# Nanobody replacements against a cyanobacterial acyl carrier protein

Target, acyl carrier protein from Cyanophyceae: MSNQPLTTLEKSTITSEIVSLILANVRDIAEEQDIEISDNLDENTPLFGKHGLFDSLGLVSLVVAVEEAIADKYGVTVSLADEKAMSQKHSPYRNISSLAEYASSLIPTET

Starting nanobody, numbered sequentially along the chain: QVQLQESGGGLVQAGGSLRLSCAASGNSDDLNNMGWYRQAPGKEREFVAAIDDEDLGLYADSVKGRFTISRDNAKNTVYLQMNSLKPEDTAVYYCASGGLEYWGQGTQVTVSS

Structure prediction before any mutation:
């Protein structure tokens, strides 16, 4: 009989919740900036770069909104645009999934 | 295996400018995030600037508005343009890859008053 550690299951759930937070904020910022988006927006949607939805200003707006949403939901203050984010092997700003995975890594799973 | 080589350091008067280069060689096509760090004598190494593969740059507060990070992917080279240099910028400057796996040997920058 094989069981996954509870910490692994909690992290997967947190990542999924953060994907949902990011999706909601992407829709809000895109609407505010008159950016056309698909009804099929998902975690693979590019955020910044050649095919990304946002320029640097839009990306900063998204990061701030997501930091605020995380503080509201989980009671923790995280920074998503700092040295730690930029010292990752791969950019966390490539798509919604990569940002969510990075943000999830910053949220403690034990009290 | 990746090798990083810094160049462009030297002695400069306060208010002057220098441009550092970090050339990547070896299996460097897998590099994504790149950064510059510095270490003054008796101090811990500190972050200066980083750039991702889409040219998004991030800077330490102490260098914002004075330093610019850029990259030339055709040459596998990252640059640090340093303007309005101050004596407190004096340090050995290191280039590093994302994940902090690969480091150069460093280049000395000395800013005289």

All structures and effects described here are model predictions, and none has been checked by experiment.

## Candidate 1

Together, D53L and G99S are expected to reduce affinity sharply. In the starting design, Asp53 in CDR2 grazes target Ser91, and Gly99 in CDR3 makes a backbone-to-backbone hydrogen bond with target Ser87. A side chain at 99 might crowd this close approach, but the variant has no reliable pose to inspect.

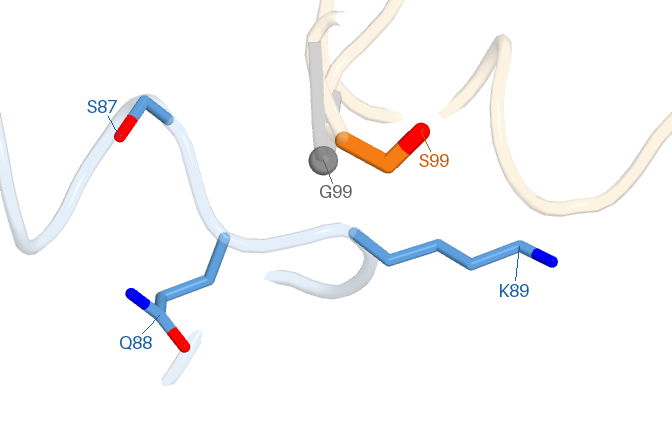
G99S overlaid on the earlier pose near target Ser87, Gln88 and Lys89, with the old residue gray, the new one orange and the target blue. Each close-up shows one of several predicted models, with close polar atoms joined by dashes; the description keeps to bonds found in a majority of the models.

## Candidate 2

The combination N32Q, I51N and D53S is predicted to be severely damaging. Asn32 in CDR1 normally rests against target His90 and hydrogen-bonds to the Ser91 backbone, while binder Ile51 and Asp53 are peripheral. No dependable complex emerges, so the cause remains open.

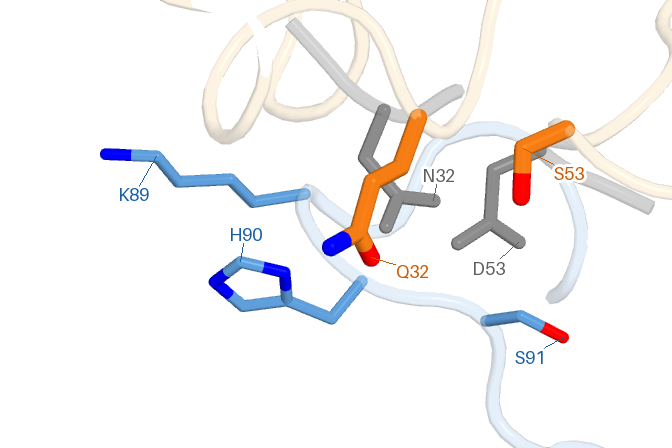
N32Q and D53S beside target Lys89, His90 and Ser91.

## Candidate 3

E54R, L58D and G99M are expected to reduce affinity greatly, leaving the binding mode uncertain. They reverse a charge beside target Phe48 and Gly49, put an acid where leucine meets target Asp82 and Met86, and add bulk at the CDR3 backbone contact. Any of these could contribute.

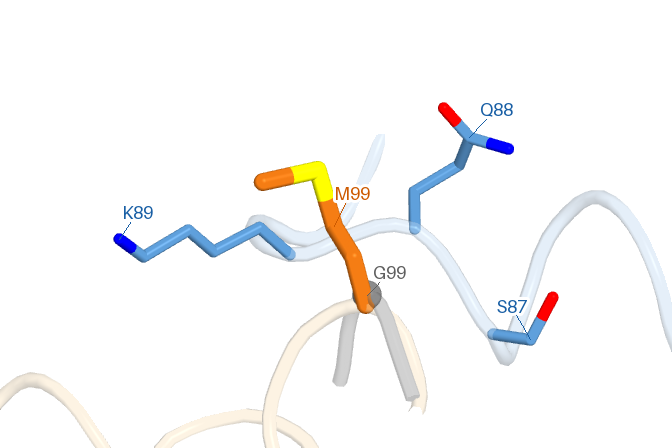
G99M superimposed on the earlier pose, with target Ser87, Gln88 and Lys89.

## Candidate 4

G98P alone is predicted to be highly damaging. The binder's Gly98 skims target Ser87, Gln88 and Lys89, and the variant cannot be placed with confidence. Proline restricts the backbone and lacks an amide hydrogen, so it may distort the loop that presents Gly99.

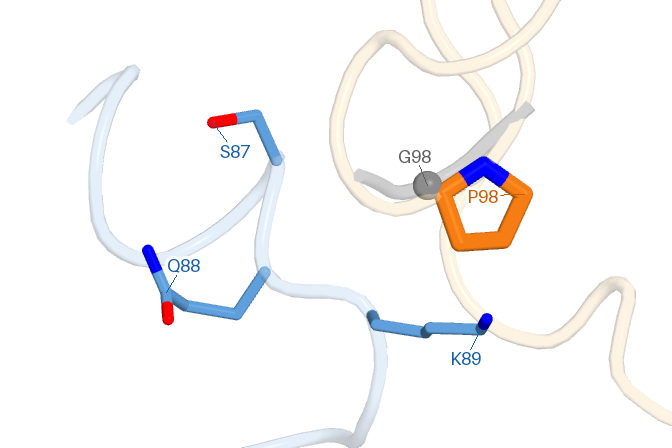
G98P near target Ser87, Gln88 and Lys89.

## Candidate 5

D52F is expected to enhance affinity and becomes the current lead. The binder's aspartate hydrogen-bonds to target Ser91, whereas phenylalanine lies against Ala85, Met86, Pro92 and Tyr93. Covering this largely nonpolar patch plausibly explains the gain.

Binder Asp53 takes over the Ser91 bond and also meets target Phe48 and Gly49. In exchange, binder Asn32 gives up its His90 packing and Ser91 backbone bond, and Asn33 loses its bond to the Met86 backbone.

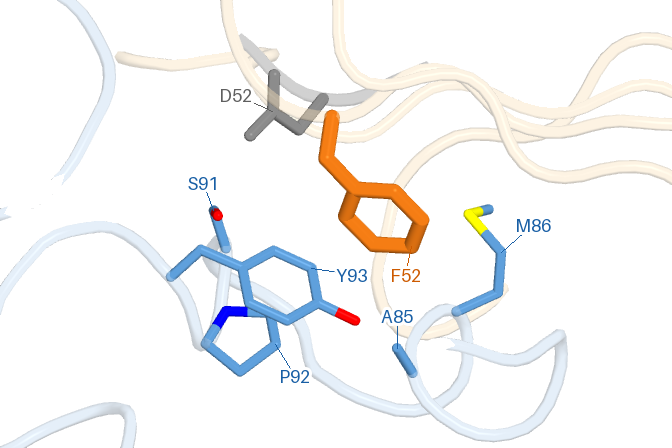
D52F among target Ala85, Met86, Ser91, Pro92 and Tyr93.

## Candidate 6

Pairing D30E with G99L is predicted to be very damaging. Residue 30 in CDR1 moves from brushing target His90 to lying against Lys89. Leu99 touches target Gln88 and Lys89 and keeps the backbone bond to Met86, but loses the one Gly99 now makes to Gln88. Binder Glu101 also loses its salt bridge to Lys89, and Asp53 its Gly49 contact. Added bulk may disturb the CDR3 fit, though neither replacement is isolated.

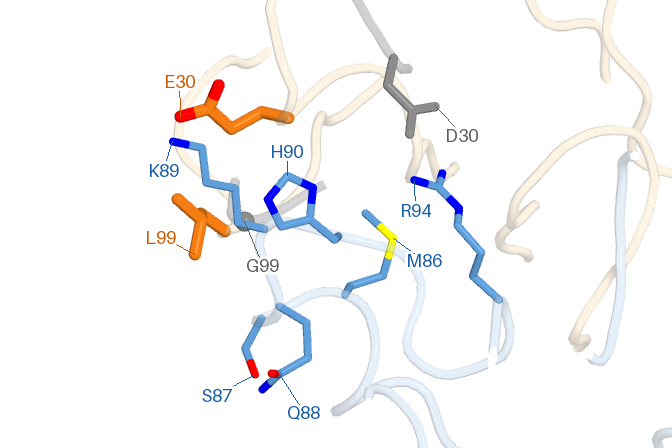
G99L and D30E with target Met86, Gln88, Lys89 and His90.

## Candidate 7

L58Y is predicted to be tolerated, with essentially no change, and the lead keeps leucine. Tyrosine preserves this CDR2 position's contacts with target Ala81 and Asp82, then adds packing and a hydrogen bond with Tyr93. Binder Asp30 also settles against target His90. The extra contacts bring no evident benefit.

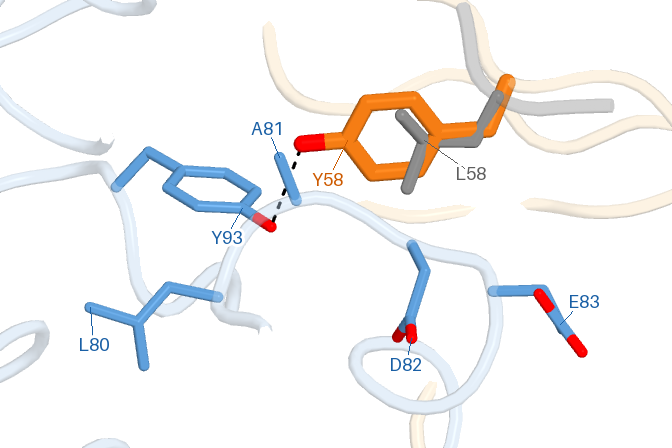
L58Y beside target Ala81, Asp82 and Tyr93.

## Candidate 8

A large reduction in affinity is expected from G35I. Gly35 in CDR1 sits just within reach of target Met86, and the isoleucine variant yields no trustworthy pose. A branched side chain may fill space needed by that methionine or by the binder's own neighbouring residues.

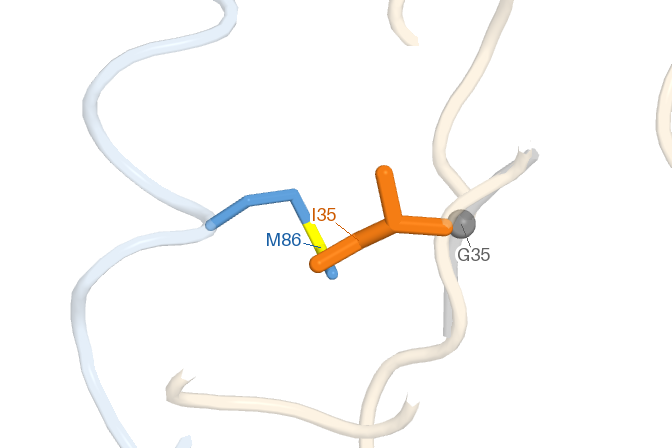
G35I overlaid on the earlier pose next to target Met86.

## Candidate 9

D55G with L56F is predicted to be advantageous, and both enter the current lead. Phe56 retains leucine's contacts with target Phe48, Leu59 and Tyr93 and extends to Val60, a helix residue beside Leu59. Gly55 still grazes target Phe48 but no longer Ser56.

Binder Glu54 gains contact with target Phe48 and Tyr93 and a hydrogen bond to Ser91, while Phe52 releases Met86 and Asp53 draws away from Phe48 and Gly49. Wider hydrophobic coverage and a more flexible CDR2 turn could both help.

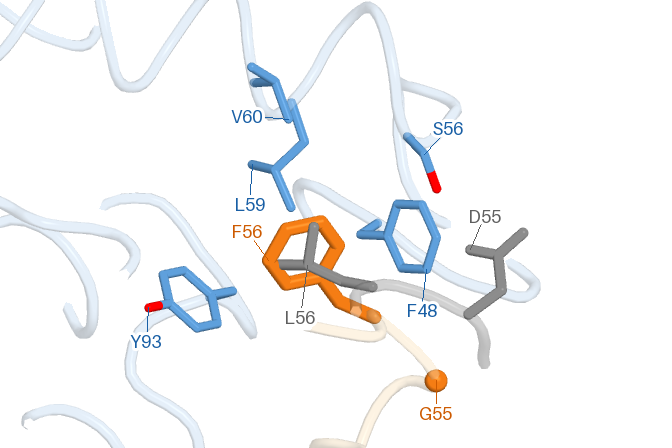
L56F and D55G with target Phe48, Ser56, Leu59, Val60 and Tyr93.

## Candidate 10

F52E is expected to reduce affinity. Glutamate hydrogen-bonds to target Ser91 and touches Phe48 and Met86, but abandons Ala85, Pro92 and Tyr93. Binder Glu54 trades its Ser91 bond for one to the Lys50 backbone, and Asn33 loses hold of target His90. As with the original aspartate, an acid seems a poorer match for this patch than phenylalanine.

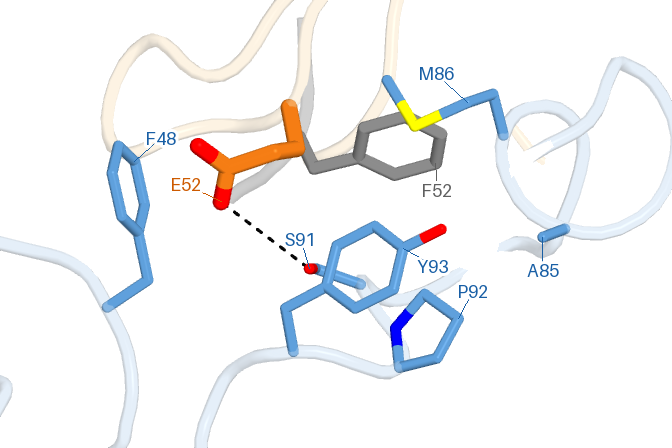
F52E among target Phe48, Ala85, Met86, Ser91, Pro92 and Tyr93.

## Candidate 11

The replacement G55Y is predicted to be damaging. Tyrosine makes fuller contact with target Phe48 than glycine does, but binder Glu54 loses Phe48, Tyr93 and its Ser91 bond. Binder Asp53 picks up that bond and Phe52 regains Met86, apparently without compensating. Glycine may matter because it lets its neighbour sit well.

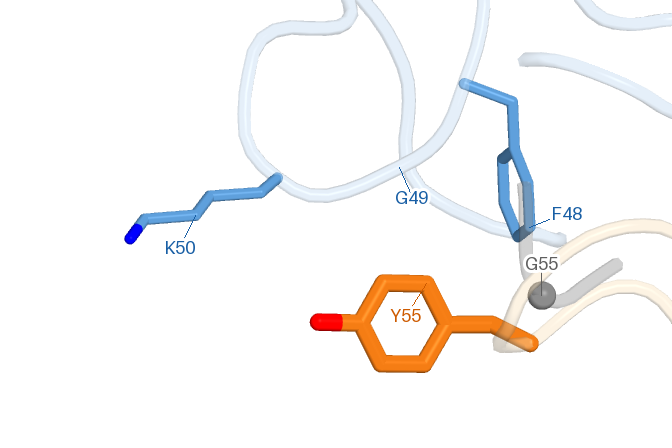
G55Y near target Phe48, Gly49 and Lys50.

## Candidate 12

Combining G35R, F56I and S97G is expected to reduce affinity drastically, and no credible pose results. Binder Gly35 and Ser97 both border target Met86, while Phe56 covers the hydrophobic patch around Leu59. Arginine at 35 may crowd the site as isoleucine seems to, although the other replacements could share responsibility.

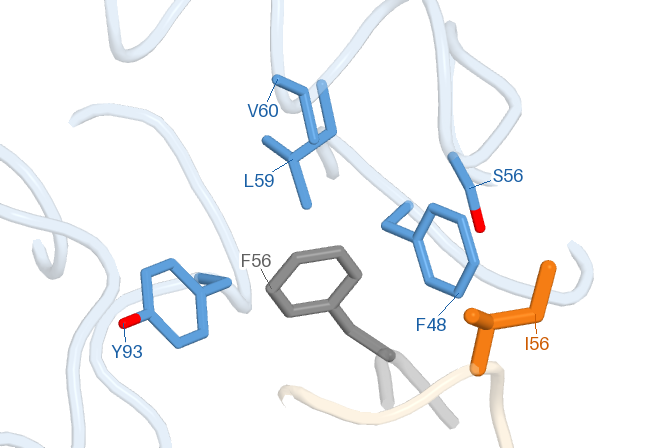
F56I superimposed on the earlier pose, with target Phe48, Leu59, Val60 and Tyr93.

## Candidate 13

N32L, D53E and G57E are jointly expected to enhance affinity, and all pass into the current lead. Leu32 replaces a hydrogen bond to target His90 with nonpolar contact. The longer Glu53 lies against target Ser91 and bonds to its backbone, where aspartate only skims the surface. Position 57 has no persistent target contact before or after.

Binder Asp30 gains a salt bridge to target Lys89, while Asn33 loses its His90 packing and Ser91 backbone bond. A closer fit along this target loop is plausible, but no single replacement can take the credit.

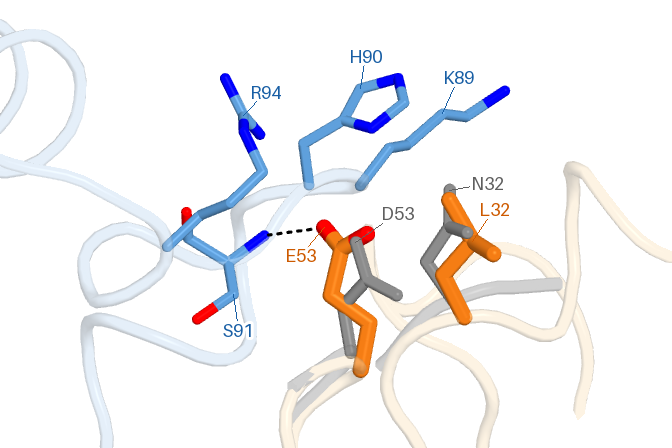
D53E and N32L beside target Lys89, His90, Ser91 and Arg94.

## Candidate 14

E54V is predicted to be damaging. Valine keeps the contacts with target Phe48 and Tyr93 and adds Arg94, and binder Phe52 touches Met86 again. It cannot make glutamate's hydrogen bond to target Ser91, however, which suggests that this position benefits from a polar tip.

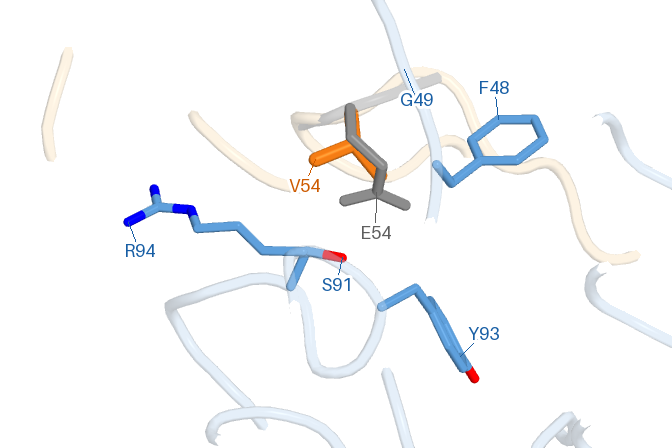
E54V with target Phe48, Ser91, Tyr93 and Arg94.

## Candidate 15

Shortening a CDR3 acid through E101D is predicted to be tolerated, with little net effect, so the lead retains glutamate. Aspartate loses the salt bridge to target Lys89 and finds no lasting alternative. The bridge appears dispensable here, perhaps because binder Asp30 also pairs with that lysine.

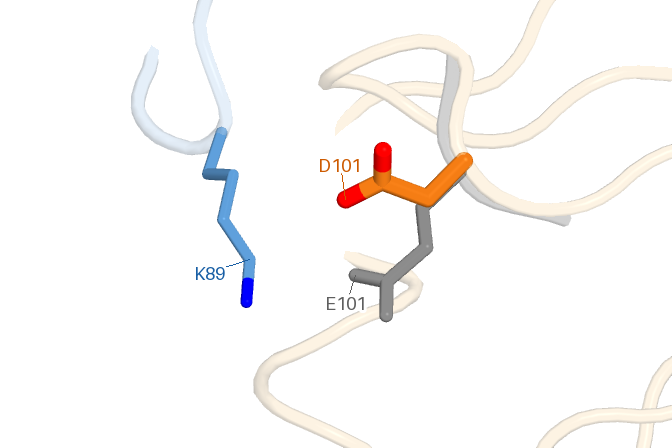
E101D near target Lys89.

## Candidate 16

A steep reduction in affinity is expected for D30E, F56Y and L58G together. Glu30 preserves the salt bridge to target Lys89. Tyr56 keeps target Phe48, Leu59 and Tyr93 but loses Val60, and Gly58 gives up Ala81 and Asp82. Thinner CDR2 packing is a likely cause, although the contributions cannot be separated.

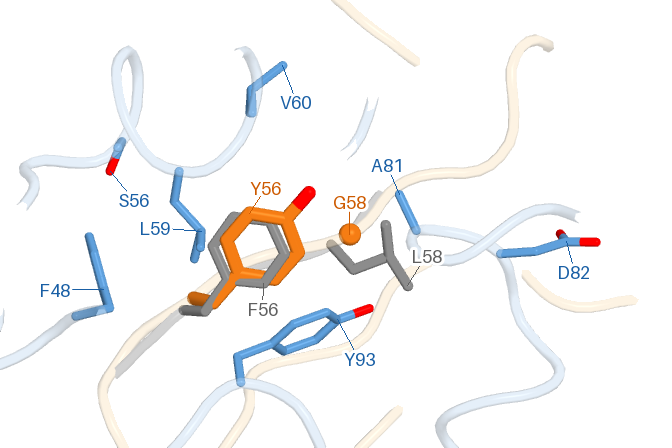
F56Y and L58G with target Phe48, Leu59, Val60, Ala81, Asp82 and Tyr93.

## Candidate 17

N33L, F52W and G99H are predicted to be strongly damaging, and the binder adopts a different pose. Position 33 exchanges hydrogen bonds to the backbone of target Gln88 and Lys89 for contact with Phe48, Met86 and Tyr93. Trp52 makes only glancing contacts in place of phenylalanine's close fit. His99 bonds to target Ser91 and the Phe48 backbone instead of Met86 and Gln88. The new contacts apparently fail to repay the lost arrangement.

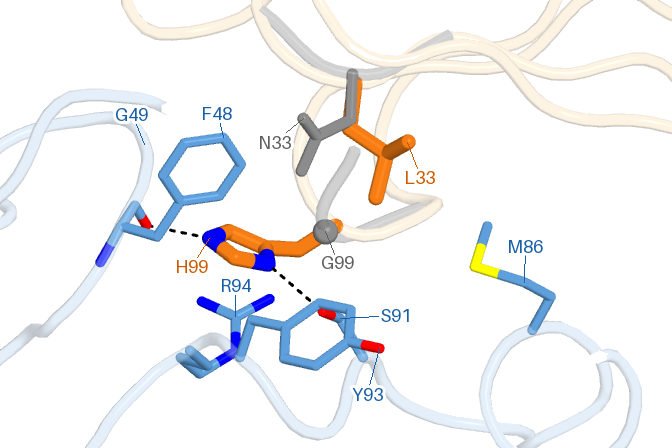
G99H and N33L with the old binder overlaid on the new pose, near target Phe48, Met86, Ser91, Tyr93 and Arg94.

## Final design

Candidate 13 is the best overall, carrying N32L, D52F, D53E, D55G, L56F and G57E. Its interface is modelled with confidence, and its predicted affinity is far above that of the starting nanobody.

Final sequence: QVQLQESGGGLVQAGGSLRLSCAASGNSDDLLNMGWYRQAPGKEREFVAAIFEEGFELYADSVKGRFTISRDNAKNTVYLQMNSLKPEDTAVYYCASGGLEYWGQGTQVTVSS

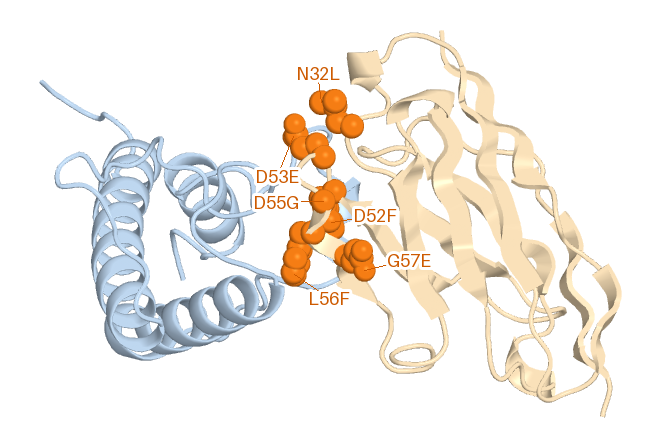
The final complex, with the target pale blue, the binder pale orange and side chains that differ from the start as orange spheres.

## What this target wants

The predictions favor hydrophobic coverage from CDR2: Phe52 against target Ala85, Pro92 and Tyr93, and Phe56 against Phe48, Leu59, Val60 and Tyr93. Leucine or tyrosine serves at binder position 58, beside target Ala81 and Asp82. Binder Ala50 and Leu100 flank target Met86, and framework Phe47 meets Glu83.

Along the target loop, the favored design uses Glu53 and Glu54 to hydrogen-bond with Ser91, Leu32 to cover His90, and Asn33 and Gly99 to engage the backbone. Binder Asp30 and Glu101 pair with target Lys89, though the Glu101 bridge seems optional.

The predictions argue against an acid at binder position 52, valine at 54, proline at 98 and bulk at 35 or 55. They also favor keeping Gly99, with the caveat that every replacement there comes with others. Extra contacts alone are not expected to help, especially when they displace existing hydrogen bonds.